# Editing a minibinder against a DUF3887 domain-containing protein

The target is a DUF3887 domain-containing protein from Aestuariibaculum.

Target sequence: MKTVIQFICILLISATTSCQSKTDKKKTSEVNRIELAENLSRKLLEAQKSGSYYKLSESEATPTMINGLNEDLQKNAYSQIKSMFGDFEDLKFEALKIYPKNGTSYDIFRFKGTFEKSNEVEIRAVLDKEGKLSGFFVKPWNDKL

Starting binder: MSEENKKYEYSEQNAQGFFPAKTEEEIKEFLEAMLDDVENYEVVKEYTAKDGGALLILRKKIRKLEEQ

The two are predicted to dock like this:
Amino acid sequence: MKTVIQFICILLISATTSCQSKTDKKKTSEVNRIELAENLSRKLLEAQKSGSYYKLSESEATPTMINGLNEDLQKNAYSQIKSMFGDFEDLKFEALKIYPKNGTSYDIFRFKGTFEKSNEVEIRAVLDKEGKLSGFFVKPWNDKL
Amino acid sequence: MSEENKKYEYSEQNAQGFFPAKTEEEIKEFLEAMLDDVENYEVVKEYTAKDGGALLILRKKIRKLEEQ
């Protein structure tokens, strides 16, 4: 008797949760991934601008990104960015490109960057399907995607 | 030190990116996926991470200089 009632309550909770989140989950998930990529890109560039090393966490990036984008590489990368574009100031989301590869996919977020010497800069953050940073690019803006 | 044989006019602005690349084939594949006009870019500096991956600095070719 108690087991049957408990089973029905679990079923009802699952059904209502599923119904309520169906349509909004797609939009919320995409908004969340955009915000995640934007926040991480901003944190990375702000730290580098300040001369600080941003150590990526296991929740933020793939092992290759964590281990590879070390303090020396971040210094070298930002030195080149600053030489070309000046100091980082701001970025805004422009577009998302989904790139399928070998049974997985990557989200390529395109941000338009504002730097001291140029507001025609593209910042590309690449997230894997788990939402972890697996590539980071700063380049001149190109009208073609 | 030797930069005398310039065959291209280059953009003043470079591209850079970190790639989770292990081989030259993987680097090429990632560049093609991540740079829409990859044939116009040329690697000018590479920083290889000890634990894998590479930071690449690429300059953009604008036009080929004609030999006359």

Every structure and effect on binding described here is computed rather than measured.

## The paired strand

Q: Binder Gln16 pairs its backbone with target Val138, rests against Ala77 and Ile81, and hydrogen-bonds to the Ala77 backbone. Does Gln16→Ser damage the interface?

A: No, predicted binding holds, and the starting design remains the baseline. Serine keeps the backbone pairing but loses the target helix contacts. New contacts elsewhere, binder Ala33 with target Lys97 and binder Leu58 with target Phe137, may compensate.

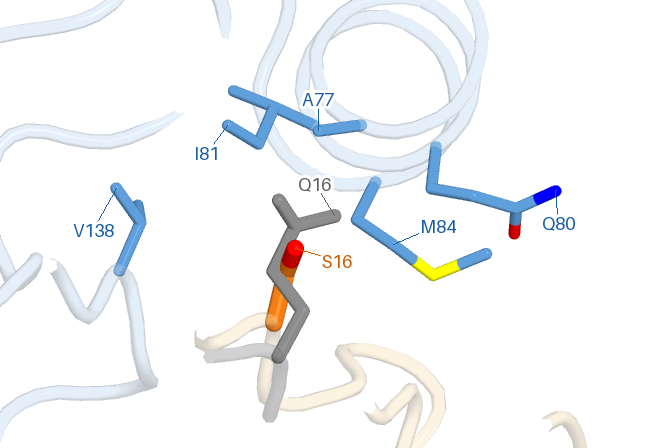
Gln16→Ser, with the old side chain gray, the new one orange, and target Ala77, Gln80, Ile81, Met84 and Val138 blue. Here and below, any dashes link polar atoms that lie close in one sampled model; the text counts only contacts that most of the models share.

Q: Would Gln16→Arg, at the same spot beside target Ala77 and Ile81, strengthen the binder's modelled grip?

A: No, the predicted grip weakens. The variant cannot be placed reliably, so its contacts are unknown. Since serine is tolerated, arginine's length or charge may be the difficulty.

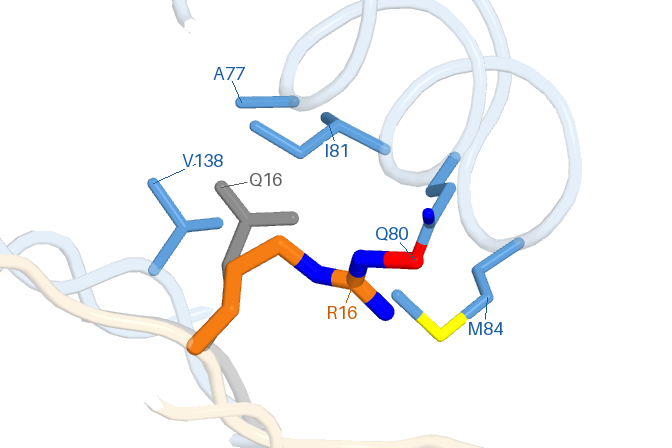
Gln16→Arg beside target Ala77, Ile81 and Val138.

## Around the rim

Q: Binder Glu29, in a helix, only grazes target Lys101. If the binder carried Glu29→Lys, would computed binding get stronger?

A: No, it is predicted to stay about the same. The new pose is uncertain, but tolerance of a charge reversal suggests that attraction to Lys101 contributes little.

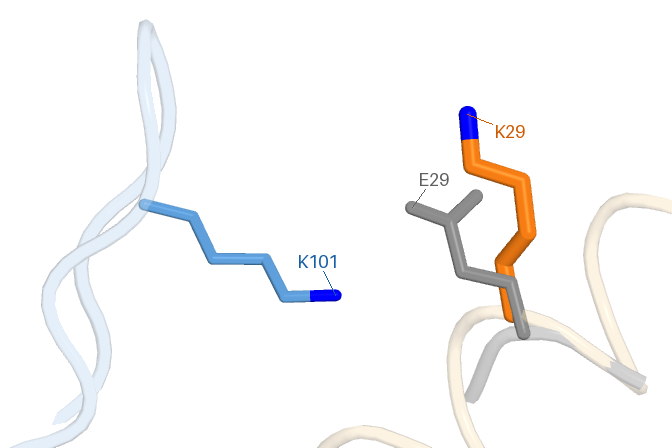
Glu29→Lys near target Lys101.

Q: Binder Lys60, on a strand, brushes target Asn142. Is the Lys60→Glu variant predicted to bind less well than the baseline?

A: No, comparable binding is expected. Glutamate hydrogen-bonds to Asn142, and binder Tyr41 meets target Lys139. A peripheral hydrogen bond may earn little because it competes with water.

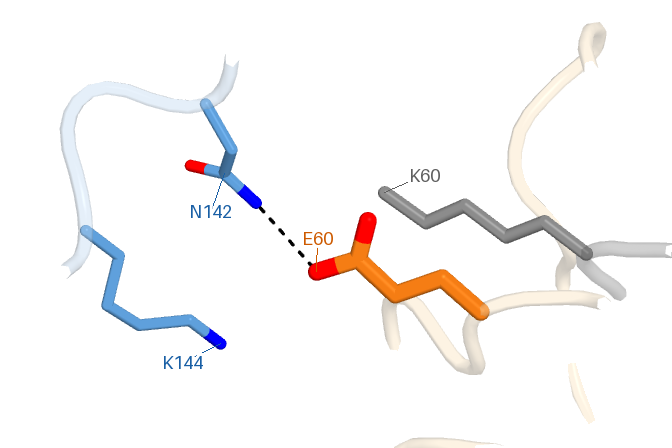
Lys60→Glu near target Asn142 and Lys144.

## The approach to the paired strand

Q: Binder Gln13, in a loop, lies against target Phe85 and Pro140. Does Gln13→Met harm the interface?

A: No, binding likely holds in the prediction. Methionine could suit these nonpolar neighbours, but the pose is too uncertain to show whether it reaches them.

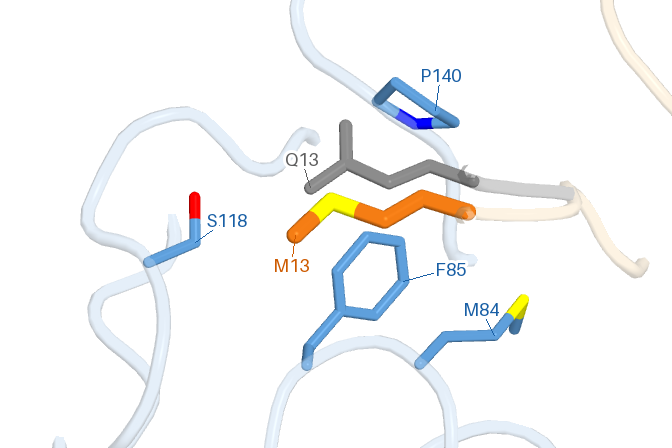
Gln13→Met with target Met84, Phe85 and Pro140.

Q: Binder Ala15, on the paired strand, sits against target Lys139. Would Ala15→Ile tighten the predicted grip?

A: No, the modelled grip loosens, and no dependable pose emerges. A larger, branched side chain may crowd the place where binder and target backbones meet.

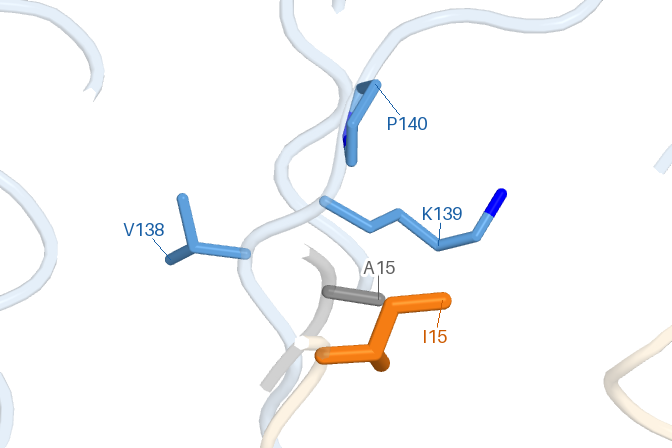
Ala15→Ile with target Val138, Lys139 and Pro140.

## The flanks

Q: Binder Ala49, on a strand, touches target Gly68. With Ala49→Lys, would predicted binding get stronger?

A: No, computed binding stays about level. Lysine keeps the Gly68 contact, while binder Asp51 and Leu55 lose their packing against target Asn67 and Ala77, respectively. The long side chain can probably extend into solvent.

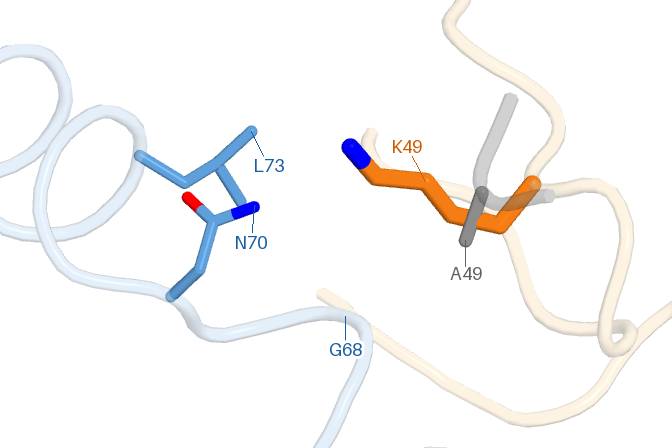
Ala49→Lys near target Gly68, Asn70 and Leu73, with the old binder laid onto the new pose.

Q: Binder Asp37, in a loop, scarcely reaches target Asn142. Is Asp37→Ala predicted to give weaker binding than the baseline?

A: Yes, weaker binding is predicted. The variant's pose is unreliable, and so faint an original contact does not explain the loss. Aspartate may support the loop's shape.

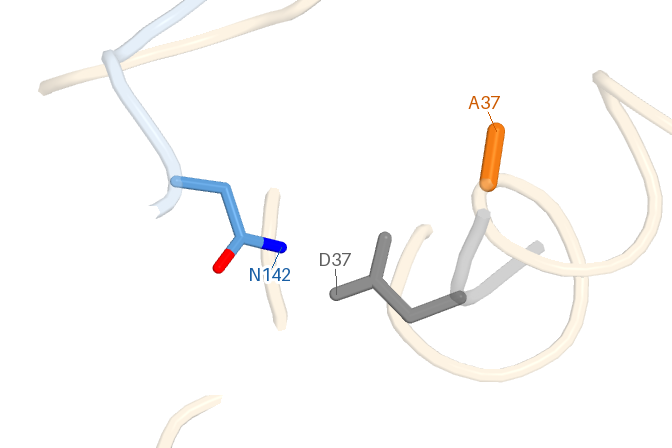
Asp37→Ala near target Asn142, with the variant laid onto the earlier design's pose.

## The face of the target's sheet

Q: Binder Met34, in a helix, nestles against target Ile108, Val126 and Phe137, and its backbone hydrogen-bonds to target Arg124. Does Met34→Tyr damage the interface?

A: No, predicted binding is roughly unchanged, and the starting design is still the baseline. Tyrosine keeps the same partners, suggesting that this hydrophobic patch has room for a ring.

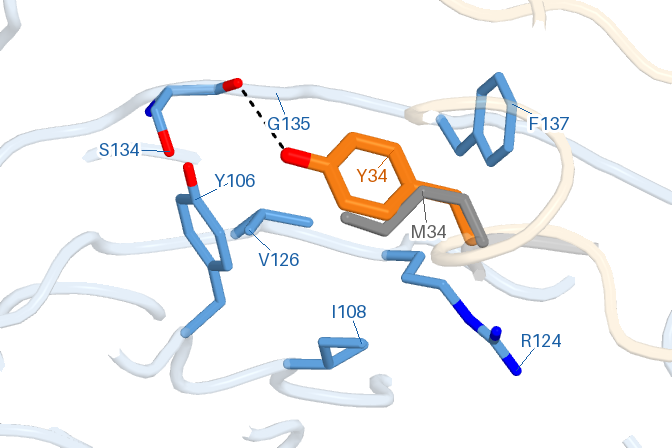
Met34→Tyr among target Ile108, Arg124, Val126 and Phe137.

Q: Would Met34→Phe, replacing the same methionine on that patch, strengthen the modelled grip?

A: Yes, predicted binding strengthens, and this becomes the baseline. Phenylalanine trades target Ile108 for Tyr106 and keeps the other partners, although packing elsewhere on target Met84 and Gly68 fades. A nonpolar ring probably suits the patch, whereas tyrosine's hydroxyl may cost enough to bury that it cancels the benefit.

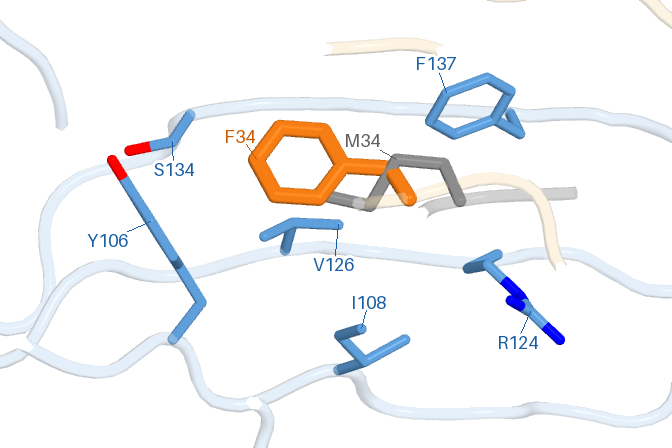
Met34→Phe among target Tyr106, Ile108, Val126 and Phe137.

Q: Binder Phe19, on the paired strand, leans on target Phe137. If the binder carried Phe19→Lys, would computed binding get stronger?

A: No, it is predicted to weaken. Lysine finds no lasting partner, despite added packing by binder Asn14, Gln16 and Phe18. A flexible, charged side chain probably covers Phe137 poorly.

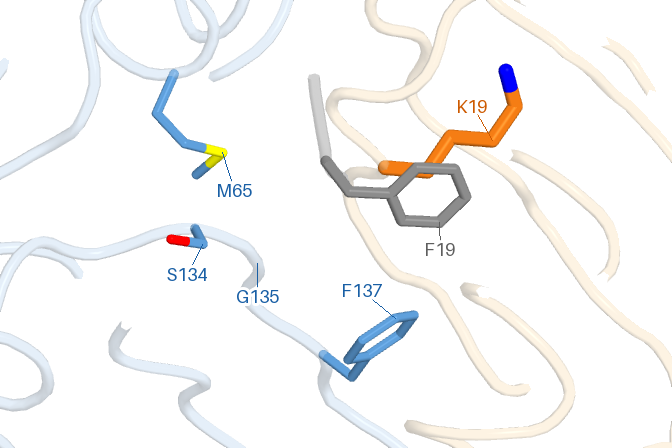
Phe19→Lys with target Met65, Ser134, Gly135 and Phe137.

## The turn beside the target's helix

Q: Binder Gly52, at the start of a strand, skims target Thr64 and Gly68. Would the Gly52→Asn variant be expected to bind less well than the baseline?

A: No, similar binding is expected. Asparagine meets target Asn67, while binder Asn14 and Asp36 pick up target Met84 and Leu145, respectively. These peripheral contacts apparently add little.

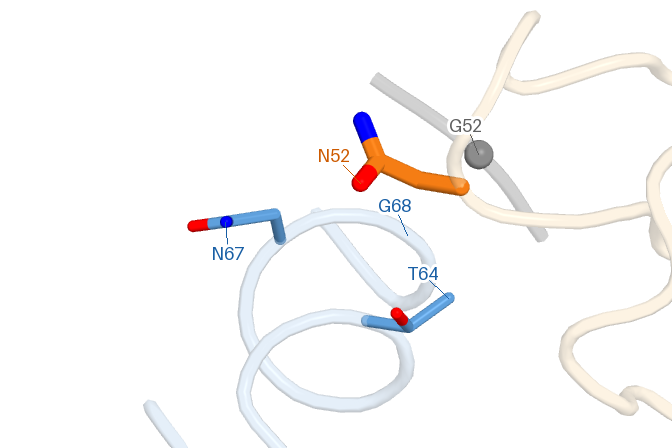
Gly52→Asn beside target Thr64, Asn67 and Gly68.

Q: Binder Asp51, in the adjoining loop, lightly touches target Thr64 and Asn67. Does Asp51→Asn hurt the interface?

A: No, modelled binding holds, and neither edit at this turn is kept. Asparagine still grazes Asn67, and packing returns elsewhere on target Gly68 and Leu145. The negative charge seems dispensable here.

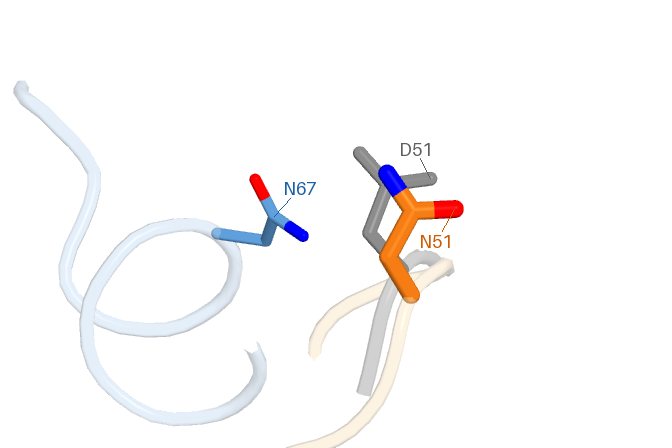
Asp51→Asn beside target Asn67.

## On and around the paired strand

Q: Binder Asn14, in the loop before the paired strand, makes only glancing contact with target Met84, Phe85, Val138, Lys139 and Pro140. Would Asn14→Asp strengthen the modelled grip?

A: Yes, predicted binding strengthens greatly, and the edit joins Phe34 in the baseline. Aspartate merely brushes Met84, Phe85 and Pro140, so its own contacts do not explain the gain. Elsewhere, binder Tyr41 gains a hydrogen bond to target Lys139, and binder Phe18 and Asp36 meet target Gly68 and Leu145, respectively. The negative charge may complement Lys139 from a distance or steady the loop.

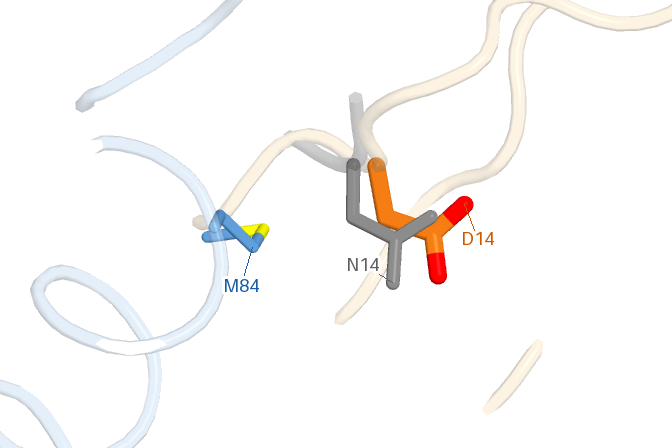
Asn14→Asp near target Met84.

Q: Binder Ile57, on a strand, presses against target Gln80. With Ile57→Leu, would computed binding get stronger?

A: No, it is predicted to weaken sharply. Leucine hardly reaches Gln80, and binder Gln13 loses its packing against target Met84. Isoleucine branches next to the backbone, which favors strands and may hold this surface in place in a way its isomer cannot.

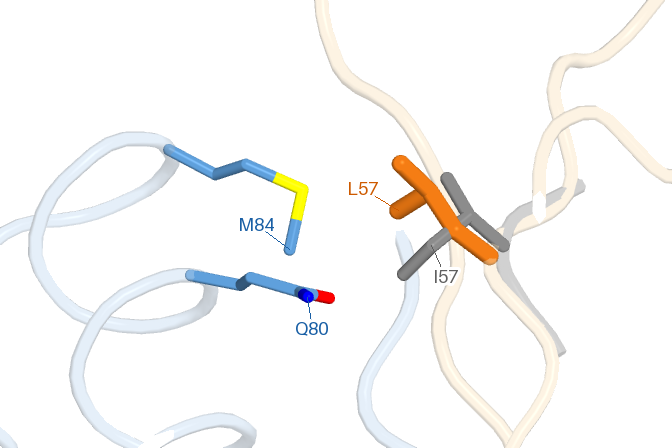
Ile57→Leu with target Gln80 and Met84.

Q: Binder Phe19 still rests on target Phe137 in this round. Is the Phe19→Val variant predicted to bind less well than the baseline?

A: No, better binding is predicted, and the edit is kept. Valine retains Phe137, which binder Leu31 now also touches. Binder Phe34 reaches target Ser134 and binder Ser11 hydrogen-bonds to target Asn142, while binder Asp36 leaves target Leu145. Valine is nonpolar, unlike lysine, and its compact, strand-friendly shape may let neighbours settle closer.

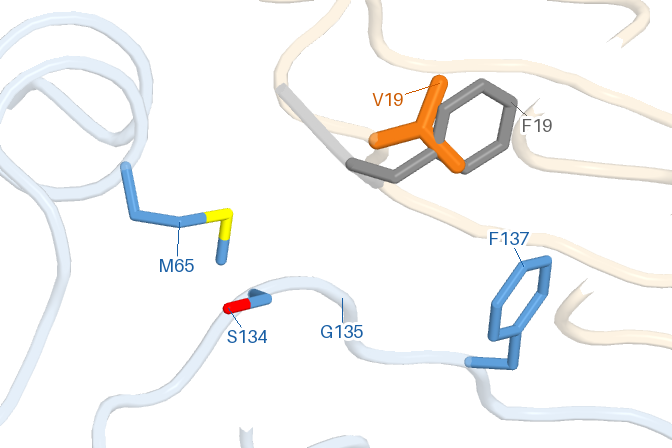
Phe19→Val with target Met65, Ser134, Gly135 and Phe137.

## The whole interface

The best design combines Asn14→Asp, Phe19→Val and Met34→Phe. It is predicted to bind far better than the start, with a confidently modelled interface.

Final binder: MSEENKKYEYSEQDAQGFVPAKTEEEIKEFLEAFLDDVENYEVVKEYTAKDGGALLILRKKIRKLEEQ

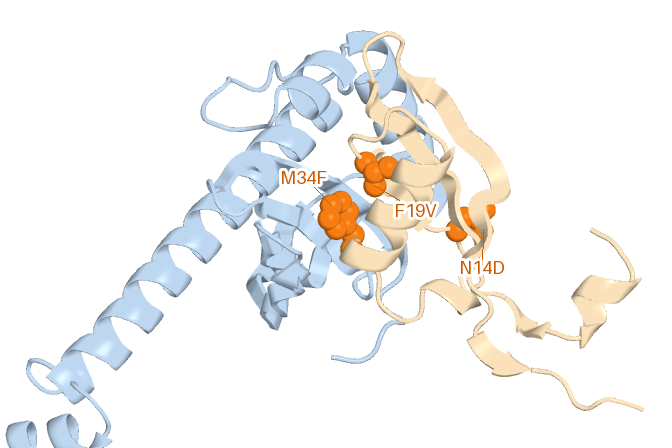
The final complex, with the target pale blue, the binder pale orange and the side chains that differ from the start as orange spheres.

The predictions favor a binder strand whose backbone pairs with target Val138 and Phe136 through positions 16 and 18, with binder Phe18 against target Met65, Leu69 and Leu73. They also favor nonpolar cover for target Phe137: compact Val19 and aromatic Phe34 on the binder, joined by Leu31 and Leu35.

Around this core, the favored binder has aspartate at 14 and 37, a small residue at 15, and isoleucine at 57 against target Gln80. Binder Asp36 forms salt bridges with target Lys97 and Arg124, though no round tests it or Phe18. Binder positions 13, 29, 49, 51, 52 and 60 tolerate the edits tried, without predicted gain. The changes to avoid, according to the predictions, are isoleucine at 15, arginine at 16, lysine at 19, alanine at 37 and especially leucine at 57.